# Substitutions in a nanobody against the BRCT domain of Vibrio cholerae DNA ligase

The starting design was a 124-residue nanobody (VHH), for which modelling found no reliable placement on the target, the BRCT domain of DNA ligase from Vibrio cholerae serotype O1. All structures and binding outcomes here were computed, and none was measured.

Target sequence: AVDSALAGKIVVLTGSFTQLSRNDAKAALQALGAKVTGSVSKNTDIVFAGEAAGSKLAKATELGIQVFDEQALIEFLK

Starting design: QVQLQESGGGLVQAGDSLRLSCAASGRTSSISAMGWFRQAPGKEREFVAGIYTINDKPHYADFVKGRFTISRDNVKNTVYLQMNSLKPEDTAVYYCAAAVIGGLRGGEEDYDYWGQGTQVTVSS

Predicted starting complex, target first:
């Protein structure tokens, strides 16, 4: 992976994406050196939330974890 | 709750520079983007510049044309707007704004917290 703010970050994807598939998003994040996990925890660095994001979004907010939407994800993957 | 306090506004002459500051306090760890908007009398509030807090990547409105620079000090939770080569048309109240969900943002409805604004007046 190239120089990226996402390298080494623990990332969760939640909700419905309209422009990227979840699998494409996961693969792209992994190519940048991110670790994509299925659950939000204190160790999570970033959540990318699509539409209808549920309990994972609420947990991220409770834990003070940064959240970005699909458009931000697309920009970060460029 | 996040509170935003702008400072640095004032009266300057065309061609001058001015630096605005916006200090964030409260639950700032959940803030993913910060930015500046401005509103001239009788006009809608318009986006000026924004910055993502994760990578400090800036975004600018087209009218900026390299004259303004947004930056951030994550230790102080402060965002700056360096405004160079000011023109009378830059006269406005400048508002700091912060968003919980960071995205490509140019609409005021996408920002969750707002400062009270600081007046910038550029005389001809």

Residues are numbered sequentially along each chain, without an antibody numbering scheme. Each round made substitutions in the nanobody's binding loops (CDR1 to CDR3) and compared the variant with the template, the best design up to that point.

## Round 1. S32N/I54V

Carrying S32N/I54V, the binder was predicted to attach less firmly. The substitutions enlarged a polar side chain in CDR1 and shortened a hydrophobic one in CDR2. Neither design had a dependable pose, so contacts could not explain the decline. The starting design remained the template.

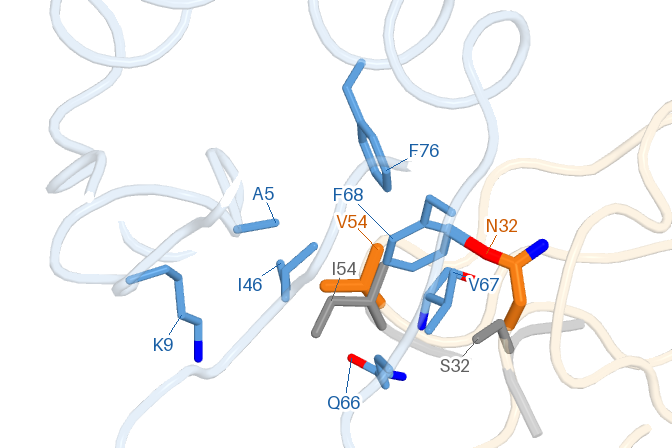
I54V and S32N near target I46, V67, F68 and F76, with old side chains in gray, new ones in orange and target residues in blue. In every panel, a dashed line is a polar contact in that particular model; the text follows the consensus of the predictions, so the two can differ.

## Round 2. I101M/G102V/L104F

For the I101M/G102V/L104F variant, predicted affinity declined. These substitutions added flexibility at 101, a branched side chain at 102 and an aromatic ring at 104, all in CDR3. With the pose still undefined, no cause could be assigned, and they were dropped.

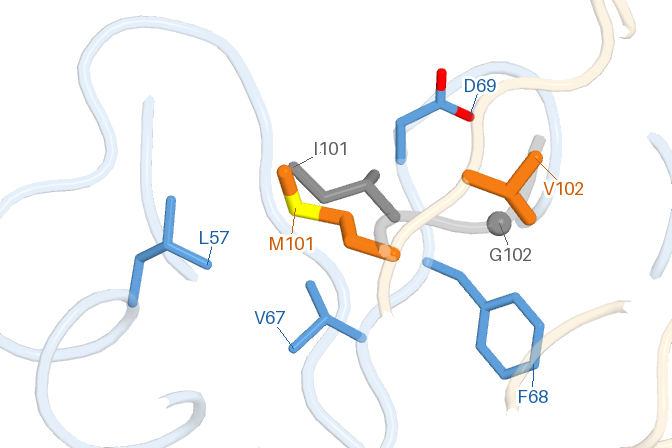
G102V and I101M with target L57, V67, F68 and D69.

## Round 3. I54L

For I54L, the model expected binding to rise. A well-defined pose emerged, with L54 of CDR2 resting against target A5, L6, I46, F68 and F76, a hydrophobic patch formed by helix, strand and loop residues. Leucine matches isoleucine in size but branches farther from the backbone, so shape probably made the difference. This variant became the template.

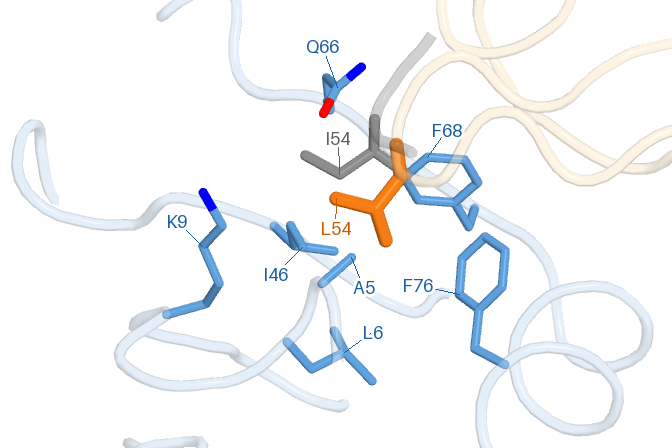
I54L with target A5, L6, I46, F68 and F76.

## Round 4. S32V/G102L

With S32V/G102L, the binder was expected to attach far less firmly. In the template, S32 hydrogen-bonded to the backbone of target V67 and lay against target F68, while G102 formed backbone-to-backbone hydrogen bonds with target V67 and D69. Valine lacks serine's hydroxyl, and leucine may have crowded the paired backbones. Either could have cost the variant its pose, and it was discarded.

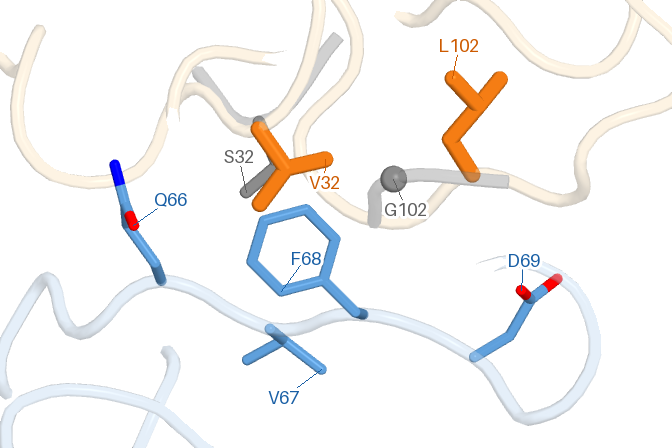
G102L and S32V with target Q66, V67, F68 and D69.

## Round 5. N55V/I101G/D110S

Computed affinity fell sharply for N55V/I101G/D110S, and the template stood. Binder N55 had contacted target F76, I101 had covered target V67 and F68, and D110 had no consistent partner. The variant lacked a stable placement. Stripping away the hydrophobic side chain at 101 was a plausible cause, although it was not tested alone.

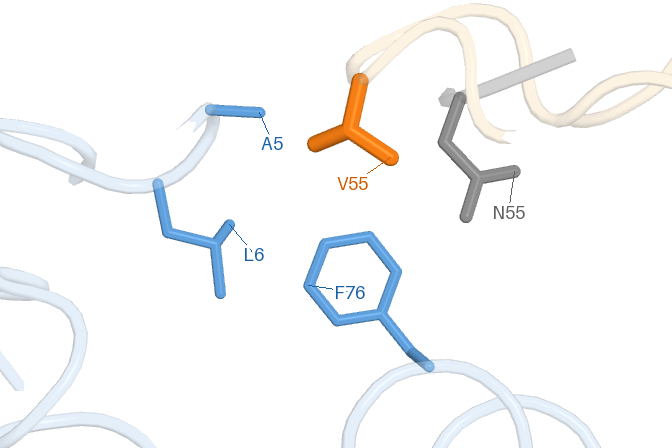
N55V with target A5, L6 and F76.

## Round 6. S32N/N55D

For S32N/N55D, the model expected a steep fall in binding. Asparagine at 32 may have been too long to reproduce serine's bond to the target V67 backbone, and aspartate at 55 would have set a negative charge against the nonpolar ring of target F76. No clear pose survived, and neither substitution was kept.

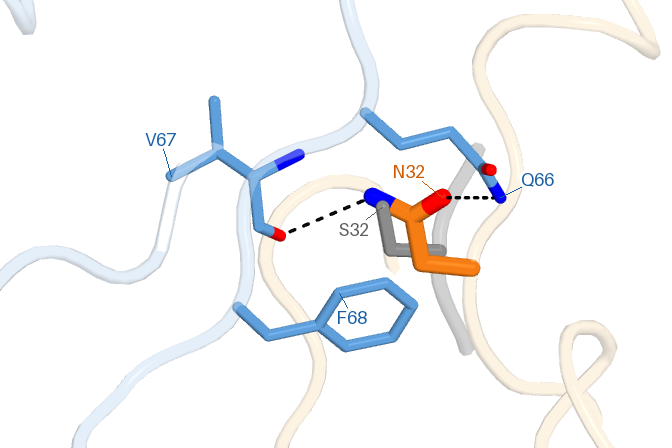
S32N with target Q66, V67 and F68.

## Round 7. S30L/N55R/G102A

Carrying S30L/N55R/G102A, the binder was predicted to attach much less firmly. Binder S30 had only grazed target G64. Arginine brought a bulky charge to the position facing target F76, and alanine added a methyl group where the two backbones met. The pose was lost, with no single substitution identifiable as the cause, and the template was unchanged.

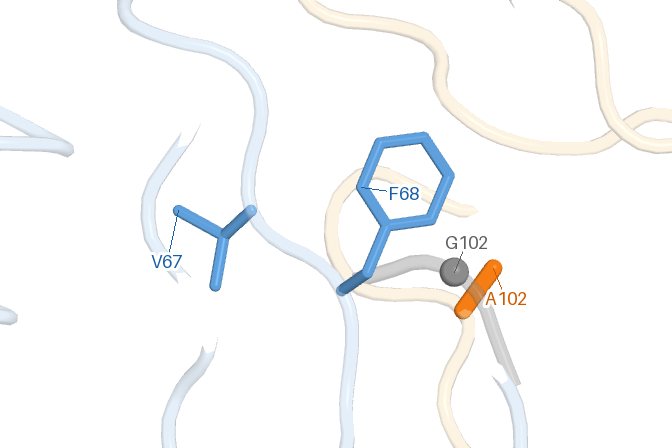
G102A, laid onto the earlier design's pose, with target V67 and F68.

## Round 8. H59L/I101T/G102W

For the H59L/I101T/G102W variant, modelled affinity declined greatly. Binder H59, in CDR2, had made marginal contact with target E75. Threonine offered less nonpolar surface to target V67 and F68 than I101 had, and tryptophan was probably too large for the backbone junction at 102. The variant could not be placed reliably and was set aside.

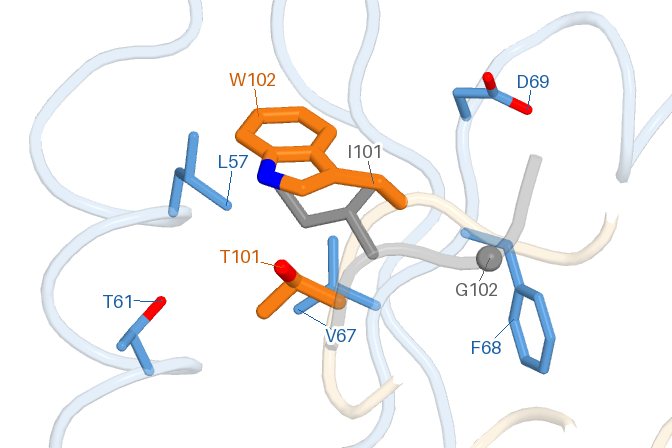
G102W and I101T with target L57, V67, F68 and D69.

## Round 9. I31G/S32E

For I31G/S32E, binding was expected to fall markedly. The backbone of binder I31 had hydrogen-bonded to target Q66. Glycine retains those backbone atoms but may have loosened CDR1, while glutamate replaced the compact hydroxyl at 32 with a long acid unsuited to donating a hydrogen bond. The pose disappeared, and the template stayed.

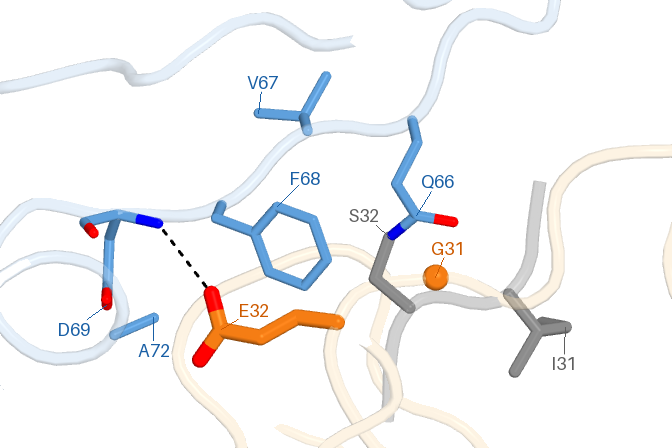
S32E and I31G with target Q66, V67, F68 and D69.

## Round 10. N55V/L104I

With N55V/L104I, the binder was predicted to attach far more firmly. Binder V55 kept the contact with target F76, and I104 brushed target Q71, whereas L104 had no regular partner. Elsewhere, binder Y52 gained packing and a hydrogen bond with target E75, while L54 lost target L6.

Valine plausibly suited the aromatic surface better than asparagine, though the two substitutions were not separated. Its presence here suggested that I101G or D110S had driven the loss in round 5. This variant became the template.

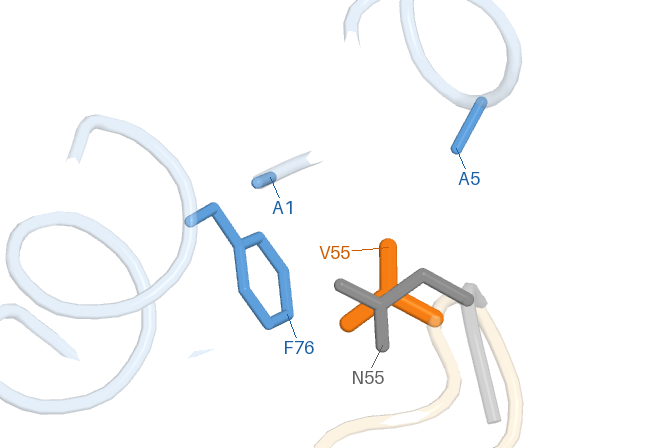
N55V with target A1, A5 and F76.

## Round 11. K57E

Predicted affinity declined for K57E. Binder K57, in CDR2, had lightly touched target E75 and K78, whereas glutamate made no lasting contact. Reversing the charge may have turned a weak attraction to target E75 into repulsion. Lysine was retained.

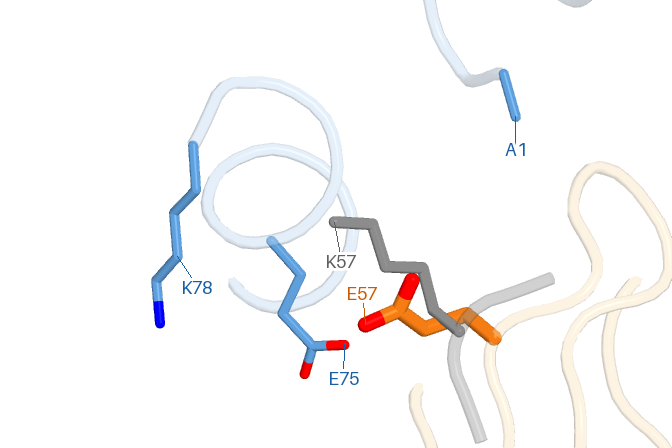
K57E with target A1, E75 and K78.

## Round 12. G107L

For G107L, the model expected binding to fall steeply. Binder G107 had no persistent contact with the target, so contacts did not explain why the variant lost its pose. Glycine may have permitted a CDR3 conformation that leucine could not adopt, and it was kept.

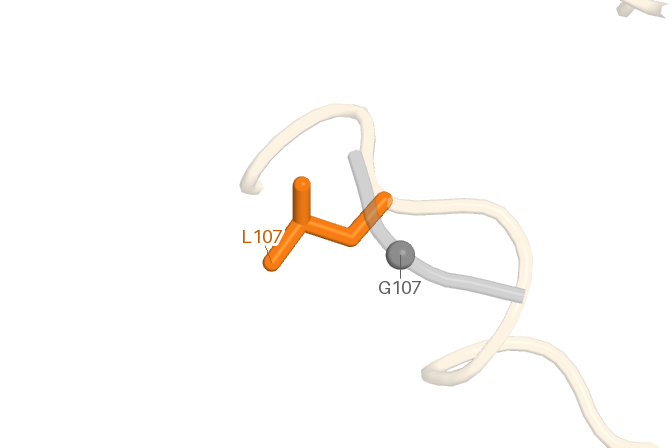
G107L, with no target residue close enough to be drawn.

## Round 13. G102L

Carrying G102L alone, the binder was expected to attach far less firmly. The backbone pairing with target V67 and D69 gave way to an undefined pose, showing that this substitution was sufficient for a large predicted loss. The close approach of the chains probably left no room for a side chain. The template was unchanged.

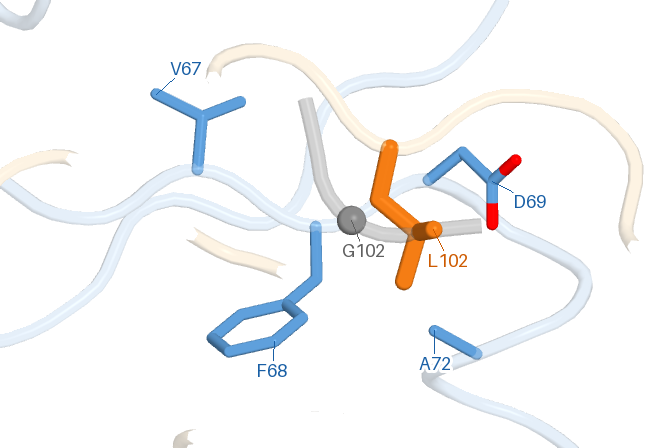
G102L, laid onto the earlier design's pose, with target V67, F68, D69 and A72.

## Round 14. V100Y/G102N

For the V100Y/G102N variant, computed affinity dropped sharply. Binder V100 had only skimmed target V67, and tyrosine added considerable bulk there. Asparagine, though polar, again put a side chain at the backbone junction. The loss of the pose was consistent with a need for glycine at 102, although tyrosine may have contributed. Both were dropped.

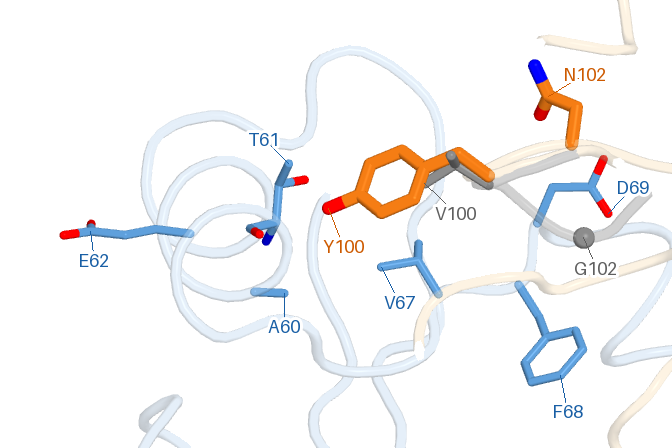
G102N and V100Y, laid onto the earlier design's pose, with target T61, V67, F68 and D69.

## Round 15. D56G/V100L/Y111F

For D56G/V100L/Y111F, the model expected binding to rise. Binder G56 came into slight contact with target E75, which D56 had not engaged. L100 touched target V67 as lightly as valine had, and position 111 still had no steady partner. Binder V55 gained packing on target A5, while Y52 lost its hydrogen bond to target E75.

Removing an acid near target E75 may have eased repulsion, but no substitution could be credited individually. All three entered the template.

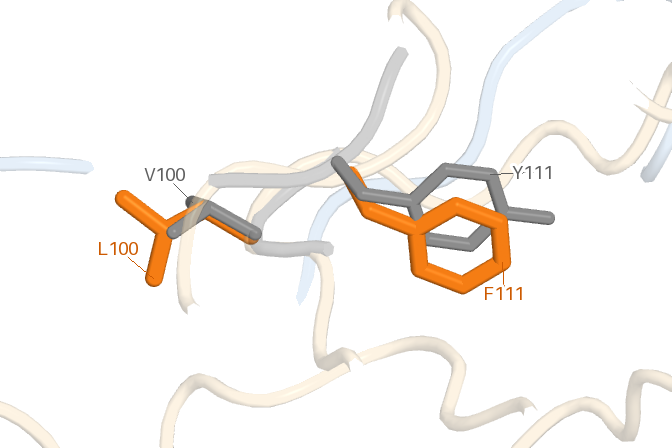
V100L and Y111F, with no target residue close enough to be drawn.

## Round 16. S29L/V55M

With S29L/V55M, the binder was predicted to attach about as firmly. Binder S29 had grazed target G64 and Q66, and leucine grazed only Q66. Methionine at 55 kept target A5 and F76 but exchanged target V2 for L6, and the backbone of binder K57 gained a hydrogen bond to target E75. One hydrophobic fit apparently replaced another, and the template was retained.

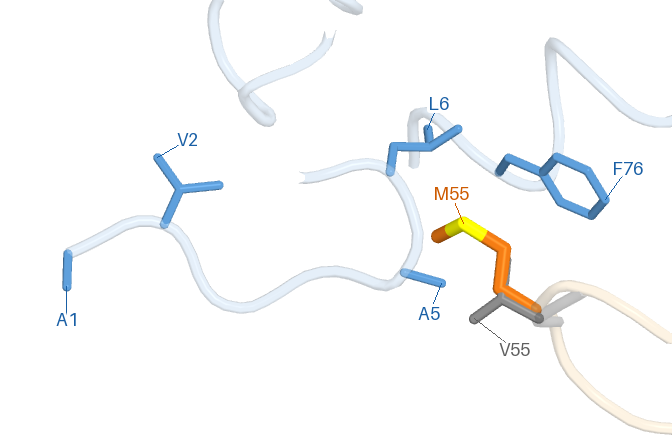
V55M with target V2, A5, L6 and F76.

## Final design and target preferences

The best design came from round 15 and carried I54L/N55V/D56G/V100L/L104I/Y111F. It had a well-defined modelled interface and far stronger predicted binding than the start.

Final design: QVQLQESGGGLVQAGDSLRLSCAASGRTSSISAMGWFRQAPGKEREFVAGIYTLVGKPHYADFVKGRFTISRDNVKNTVYLQMNSLKPEDTAVYYCAAALIGGIRGGEEDFDYWGQGTQVTVSS

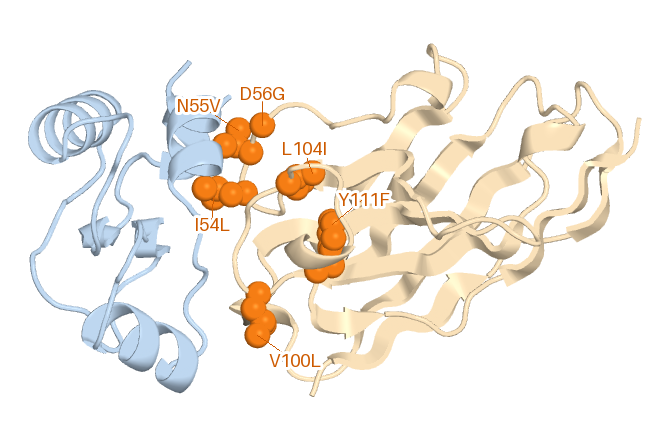
The final complex, with the target in pale blue, the binder in pale orange and side chains that differ from the start as orange spheres.

The predictions favored hydrophobic CDR2 side chains over the patch formed by target V2, A5, I46, F68 and F76. Leucine was preferred to isoleucine at binder position 54, valine or methionine suited 55, and Y52 covered target F68, A72 and F76.

Along the target loop from Q66 to D69, they favored close hydrogen bonding through glycine at binder position 102, serine at 32, the I31 backbone and T53. Binder I101 supplied nonpolar contact with target L57 and V67. In the final model, binder R105 formed a salt bridge with target D69, H59 hydrogen-bonded to target E75 and the I104 backbone bonded to target Q71, though the value of these bonds was not tested separately.

The clearest changes to avoid, on these predictions, were leucine in place of G102 or G107 and an acid at 57, near target E75. Other replacements at 102, any replacement of S32, charges at 55 and smaller residues at 101 also appeared only in variants predicted to bind more weakly, but always alongside other substitutions.